# Redesigning a nanobody against an ArsR family regulator

The target is a helix-turn-helix transcriptional regulator of the ArsR family, from Geotalea.

Target sequence: MTVEEQALLIRILGHPVRLRIVTELGDRCVCVKEMWQHLCLPQAVVSQHLKVLKESGIVTARREGTRVCYSLQAELMAELVTVLSPRKVPAPCASDPSGRQ

Starting nanobody, numbered sequentially along the chain: QVQLVESGGGSVQAGGSLRLSCAASGKTFSIYSYGWFRQAPGKEREGVAALRRIGGKTYYADSVKGRFTVSLDNAKNTVYLQMNSLKPEDTALYYCAAQEEYSTELFSEGSYDYWGQGTQVTVSA

Predicted starting complex, target first:
Amino acid sequence: MTVEEQALLIRILGHPVRLRIVTELGDRCVCVKEMWQHLCLPQAVVSQHLKVLKESGIVTARREGTRVCYSLQAELMAELVTVLSPRKVPAPCASDPSGRQ
Amino acid sequence: QVQLVESGGGSVQAGGSLRLSCAASGKTFSIYSYGWFRQAPGKEREGVAALRRIGGKTYYADSVKGRFTVSLDNAKNTVYLQMNSLKPEDTALYYCAAQEEYSTELFSEGSYDYWGQGTQVTVSA
């Protein structure tokens, strides 16, 4: 992913309900009913945010019997975690050739 | 604050090709999607193609699939619509649109925050 794509995905996650959904999912597959019960939110609200998360590629949906369950897209989430992880301090800008301006 | 300026419209015979350009300027880094819409005389404006910046996925109305291709040049902030195998029913004013507020709807006018002025495409039999 490009830095621009990563920033746009992070902006999608910058909503309290969507962050709580991501936290609820973790590394599990969670069915919609369990999710809205644990979040103490109306089903319609949770479903609306799940649609955004699914369309953007952050979550995937799977049918388990009569239920629809969701999980995080692991590869995409791993890339975002790497971007947000603490890093060693980068070299100062003084190491950059001044002629590249 | 994003400005969109379309170009590349004109007249062509049926079976011909045209490429429309949409130059985007301003705060383009915040744009989730670009869309192309068209309005034929006496008809409602309709979506024809869209592009998501995340993943670069493209979407097409059934009437243009296989004939139209939408693309984005990030370096130039320019969206293109390549129109091949043009038909008289493709005659319309073509608009570029940009989505700043994320929406799952790509072919709804209300899902787009910025619009260009339009460029005319005329296809003669």

Every structure and binding effect here is computed rather than measured.

## 1. R53Y and E100G

The binder's R53, in CDR2, grazes target E4, E5 and L8, while E100, in CDR3, hydrogen-bonds through its backbone to target R11. With R53Y and E100G together, predicted binding is greatly diminished.

The mutant has no reliable bound position, so its contacts cannot explain the loss. Glycine may loosen CDR3, or tyrosine may fit poorly. The starting design remains the running best.

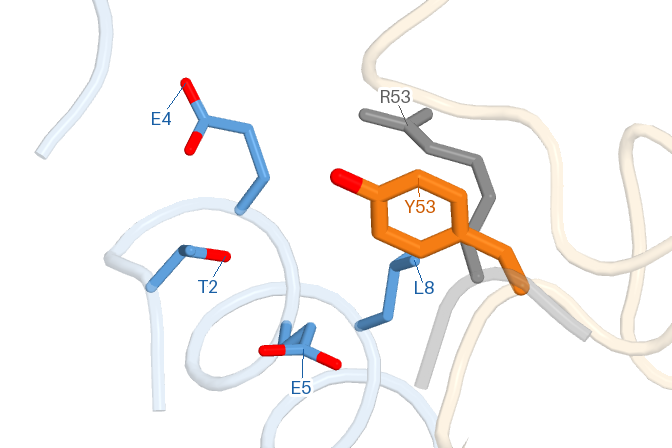
R53Y beside target T2, E4, E5 and L8, with the old side chain gray, the new one orange and target residues blue. Each close-up shows one of several predicted models, with close polar atoms joined by dashes; the text counts only contacts that most of the models share.

## 2. K57R

The binder's K57, in CDR2, makes no lasting contact with the target. Introducing K57R leaves predicted affinity about the same.

Arginine finds no steady partner either, and it keeps the positive charge, so the target probably sees little difference. The swap is not kept.

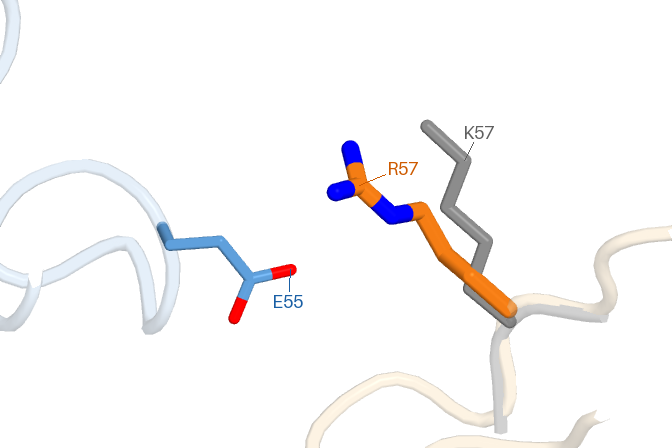
K57R, shown with target E55.

## 3. R52N and Y102L

The binder's R52, in CDR2, forms a salt bridge with target E55. Its Y102, in CDR3, rests against target I12, V52 and S56 and hydrogen-bonds to E55 and the S56 backbone. The combination of R52N and Y102L is flagged for a possible affinity loss.

No dependable complex emerges. Asparagine lacks the charge for a salt bridge and leucine lacks a broad ring, so either could be responsible. Both are dropped.

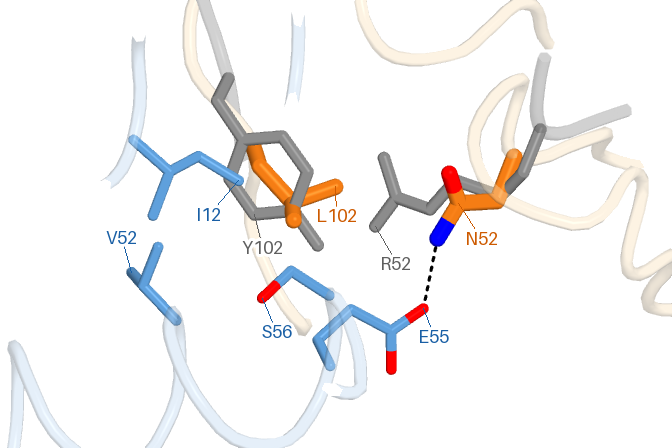
Y102L and R52N with target I12, V52, E55 and S56.

## 4. I54K

In CDR2, the binder's I54 nestles against L8 and L9 on a target helix. For mutant I54K, predicted binding falls sharply.

The nanobody cannot be placed with confidence. A likely reason is that leucines offer nothing to compensate a charged group for leaving water. Isoleucine stays.

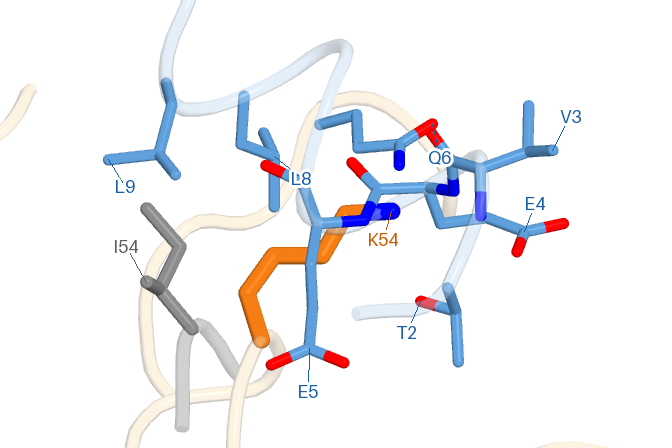
I54K laid onto the earlier design's pose, near target residues including E5, L8 and L9.

## 5. Y102R

This swap puts arginine in place of the binder's Y102, whose ring lies on target I12, V52 and S56. Introducing Y102R greatly decreases predicted affinity.

There is no trustworthy pose to inspect. Arginine could in principle pair with target E55, but a flexible, charged chain probably covers the nonpolar I12 and V52 poorly. The running best is unchanged.

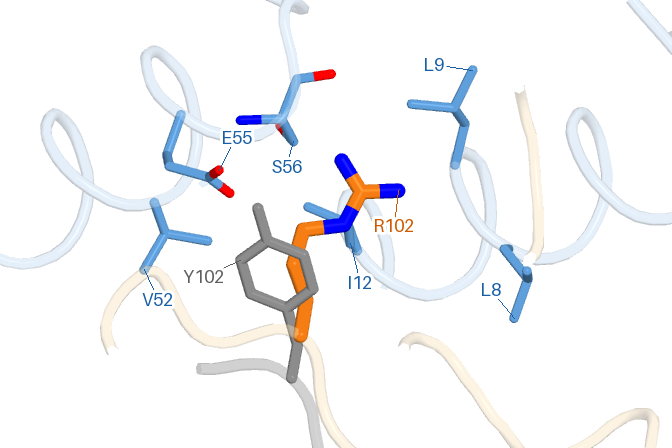
Y102R overlaid on the earlier design's pose, with target L8, L9, I12, V52, E55 and S56.

## 6. Y32F

The binder's Y32, in CDR1, sits against target L8, R11 and I12, with hydrogen bonds to R11 and the L8 backbone. Y32F, which removes only the hydroxyl, is flagged for a possible affinity gain.

Phenylalanine keeps the same neighbors without the hydrogen bonds. A buried hydroxyl must give up its bonds to water, and here its new partners may not have repaid that cost. This mutant becomes the running best.

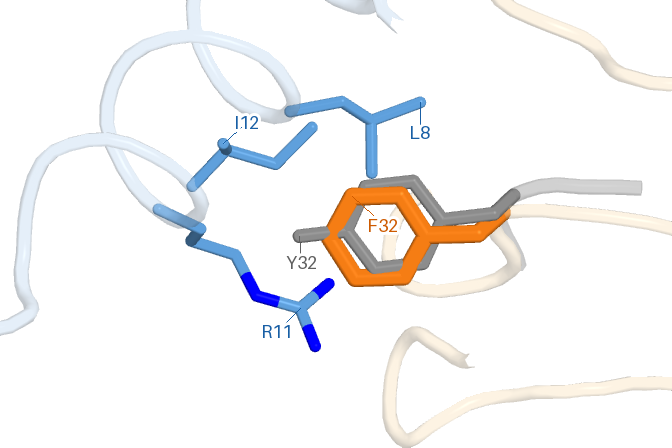
Y32F against target L8, R11 and I12.

## 7. Y102K

In the running best, the binder's Y102 touches target I12 and V52 and hydrogen-bonds to E55. In mutant Y102K, modelled binding is much diminished.

No convincing bound arrangement appears. As with arginine, the nearby target glutamate seems unable to make up for trading a ring for a charge over nonpolar side chains. The swap is discarded.

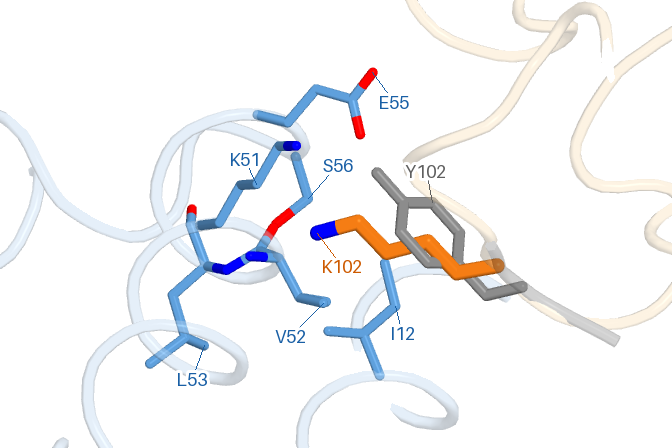
Y102K laid onto the earlier design's pose, with target I12, K51, V52, L53, E55 and S56.

## 8. F29M and S30Q

In CDR1, the binder's F29 brushes target L8, and the backbone of its S30 hydrogen-bonds to target R11. Introducing F29M and S30Q leaves expected affinity essentially unchanged.

Methionine only skims target E4 and L8, and glutamine retains the bond to R11. That bond uses the main chain, which may explain why a different side chain is tolerated. Neither swap is carried forward.

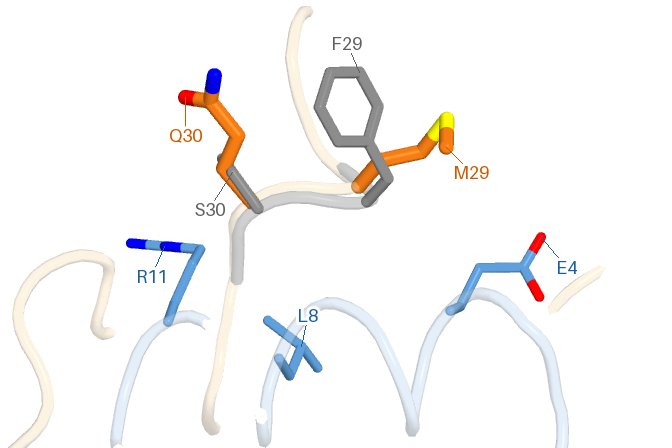
S30Q and F29M near target E4, L8 and R11.

## 9. I31M

The binder's I31, also in CDR1, makes only glancing contact with target L8. The prediction for I31M is little or no change in affinity.

Methionine touches L8 just as lightly, suggesting that neither nonpolar side chain contributes much to the interface. The running best keeps isoleucine.

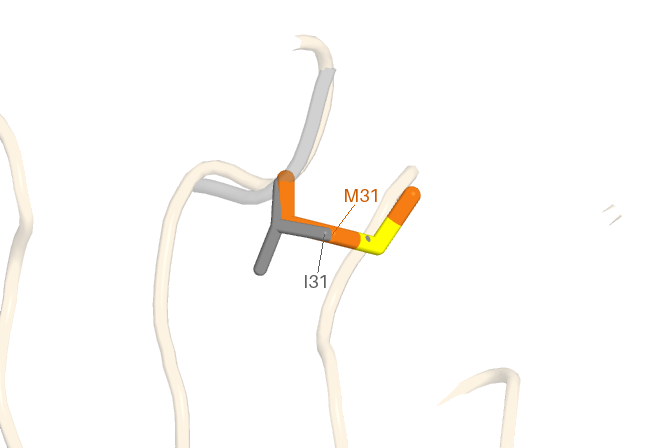
I31M, with no target residue close enough to be drawn.

## 10. Y102F

This swap takes the hydroxyl off the binder's Y102, which hydrogen-bonds to target E55 and leans on I12 and V52. For mutant Y102F, predicted binding is enhanced.

The hydrogen bond is gone, and the ring now lies against target I12, V52, E55 and S56. This patch appears to reward a flat, nonpolar surface more than a polar tip. Y102F joins Y32F in the running best.

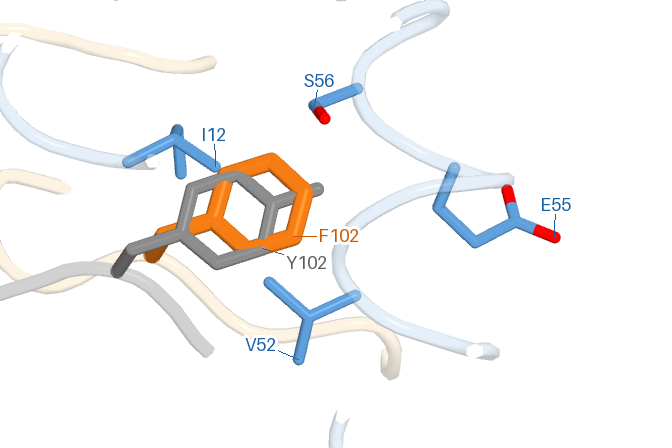
Y102F among target I12, V52, E55 and S56.

## 11. F32L

The ring of the binder's F32 covers target L8, R11 and I12. Introducing F32L sharply lowers predicted affinity.

The mutant lacks a well-defined bound pose. Leucine is also hydrophobic, so the loss hints that the ring's size and flat shape matter too. Phenylalanine is retained.

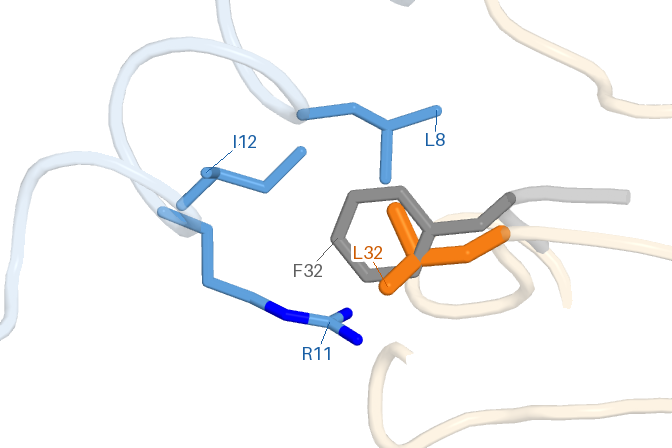
F32L beside target L8, R11 and I12.

## 12. G55R and S108P

The binder's G55, in CDR2, makes a backbone hydrogen bond to target E5, while its S108, in CDR3, has no steady target partner. Together, G55R and S108P are flagged for a possible affinity gain.

Arginine keeps the bond to E5, and proline makes no lasting contact. Elsewhere, binder R52 gains a hydrogen bond to the backbone of target E55, and binder E105 loses its salt bridge with target K51.

Added positive charge may suit the acidic E5, or proline may stiffen CDR3, but neither swap can be credited alone. Both enter the running best.

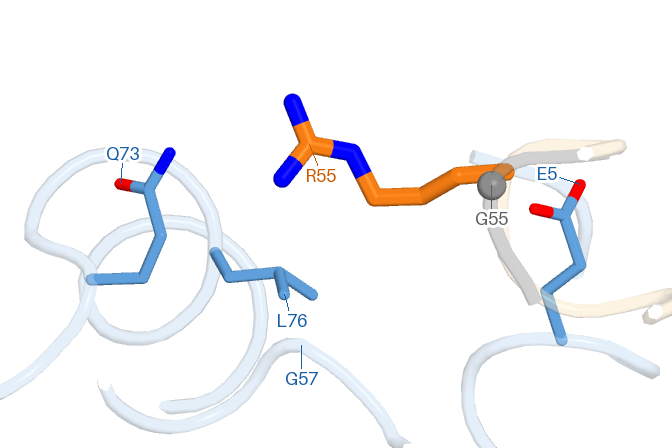
G55R with target E5, G57, Q73 and L76.

## 13. F32G

Glycine at binder position 32 removes the whole side chain that meets target L8, R11 and I12. In mutant F32G, computed binding is greatly diminished.

Only a faint contact with L8 survives there. Binder E101 gains a salt bridge with target R11, and binder R53 shifts from target L8 to E4, but the hydrogen bonds from binder S30 to R11 and from binder R52 to the target E55 backbone disappear. The rearrangement apparently cannot replace the ring, and the swap is dropped.

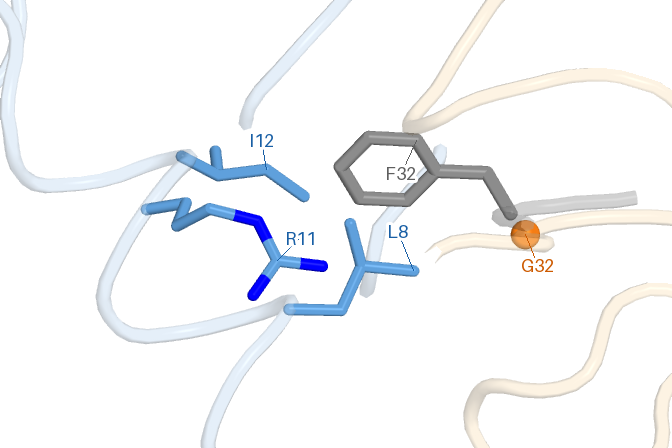
F32G with target L8, R11 and I12.

## 14. F32I

Here isoleucine replaces the binder's F32 against target L8, R11 and I12. Introducing F32I causes a large drop in predicted affinity.

The modelled complex is too uncertain to read. Isoleucine branches close to the backbone and probably cannot spread across this helix face as a ring does. The running best stands.

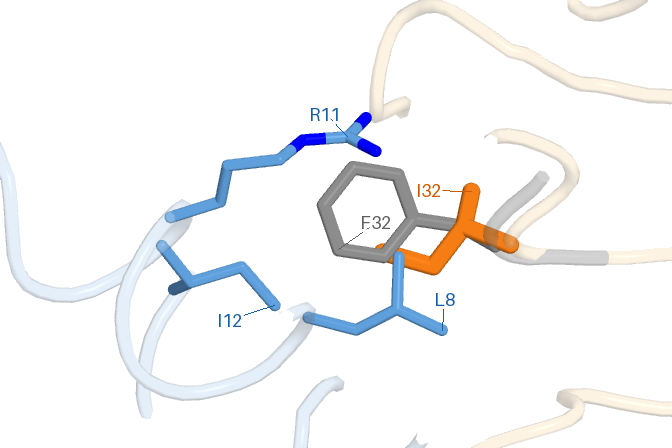
F32I next to target L8, R11 and I12.

## 15. F32V and T104E

The binder's F32 lies on target L8, R11 and I12, and its T104, in CDR3, tucks against target K51, V52 and E55. Pairing F32V with T104E raises a flag for a possible large affinity loss.

No reliable pose is found. Valine may be too small to stand in for the ring, and glutamate could be repelled by target E55 even if K51 attracts it. The effects cannot be separated, and neither swap is kept.

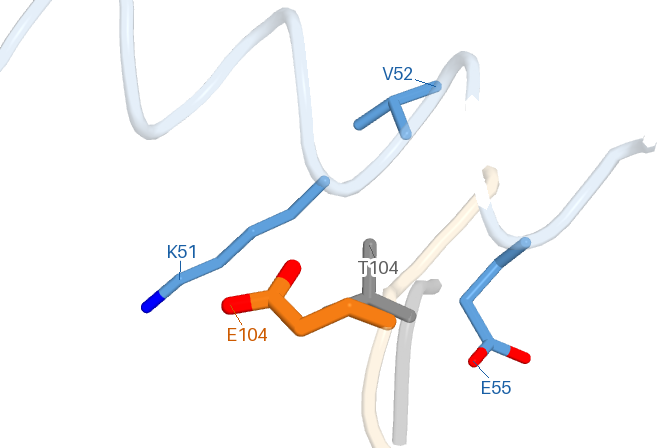
T104E near target K51, V52 and E55.

## 16. R52N and I54V

The binder's R52 holds target E55 by a salt bridge and a hydrogen bond to its backbone, while binder I54 meets target L8 and L9. With R52N and I54V, predicted binding is far weaker.

Asparagine hardly reaches E55, whereas valine still contacts target L8 and L9 and adds S56. Binder R55 loses its bond to target E5 and settles against target G57. The lost grip on E55 is a plausible cause, though valine may contribute. Both swaps are set aside.

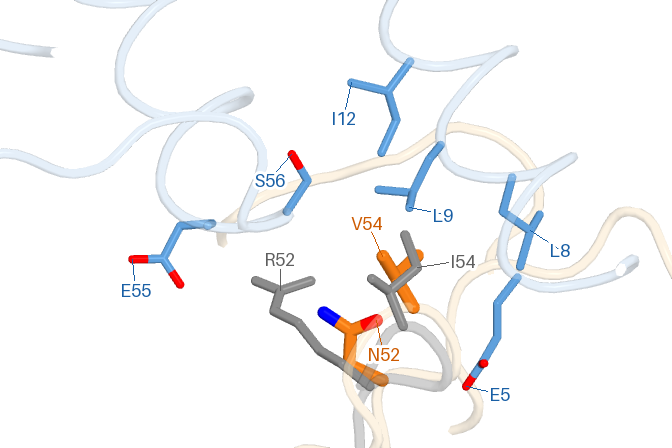
I54V and R52N with target E5, L8, L9, I12, E55 and S56.

## 17. T104R

The binder's compact T104 fits against target K51, V52 and E55. Introducing T104R greatly reduces expected affinity.

Arginine keeps only K51 as a partner, bringing like charges together. Binder Y59 gains a hydrogen bond to target E55, while binder R52 loses its bond to that residue's backbone. Repulsion and extra bulk probably both count against the swap, so threonine stays.

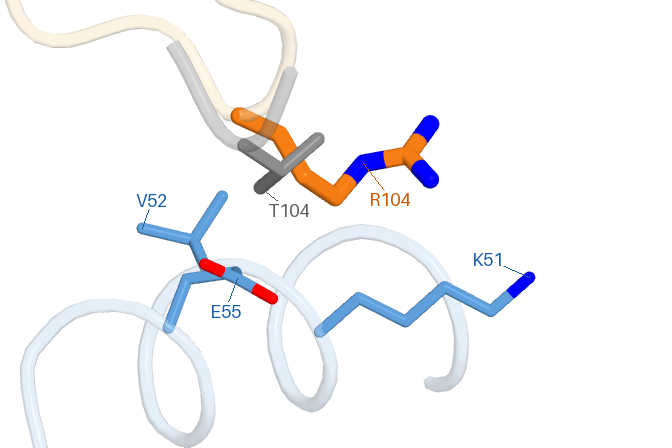
T104R beside target K51, V52 and E55.

## The final design

The overall best carries Y32F, G55R, Y102F and S108P. It is predicted to bind far better than the starting nanobody, with moderate confidence in the modelled interface.

Final sequence: QVQLVESGGGSVQAGGSLRLSCAASGKTFSIFSYGWFRQAPGKEREGVAALRRIRGKTYYADSVKGRFTVSLDNAKNTVYLQMNSLKPEDTALYYCAAQEEFSTELFPEGSYDYWGQGTQVTVSA

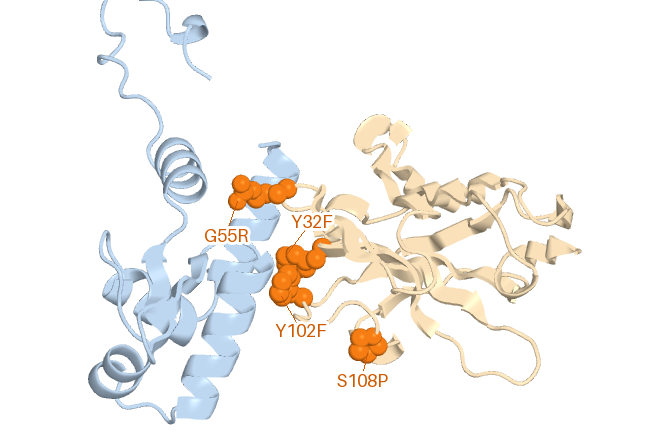
The final complex, with the target pale blue, the binder pale orange and side chains that differ from the start as orange spheres.

## What this target wants from a binder

The predictions favor phenylalanine at binder position 32, against target L8, R11 and I12, and at position 102, against target I12, V52, E55 and S56. At both sites it beats tyrosine despite giving up hydrogen bonds.

Around these rings, the favored binder has a nonpolar residue at 54 for target L8 and L9, a small neutral one at 104, and arginine at 52 to pair with target E55, although R52 is never changed alone. Binder positions 30, 55 and 100 supply backbone hydrogen bonds. G55R and S108P are supported only as a pair, and the swaps tried at 29, 30, 31 and 57 make little difference.

The predictions argue against glycine or aliphatic side chains at binder position 32, and against positive charge at 54, 102 or 104, even with a target glutamate nearby.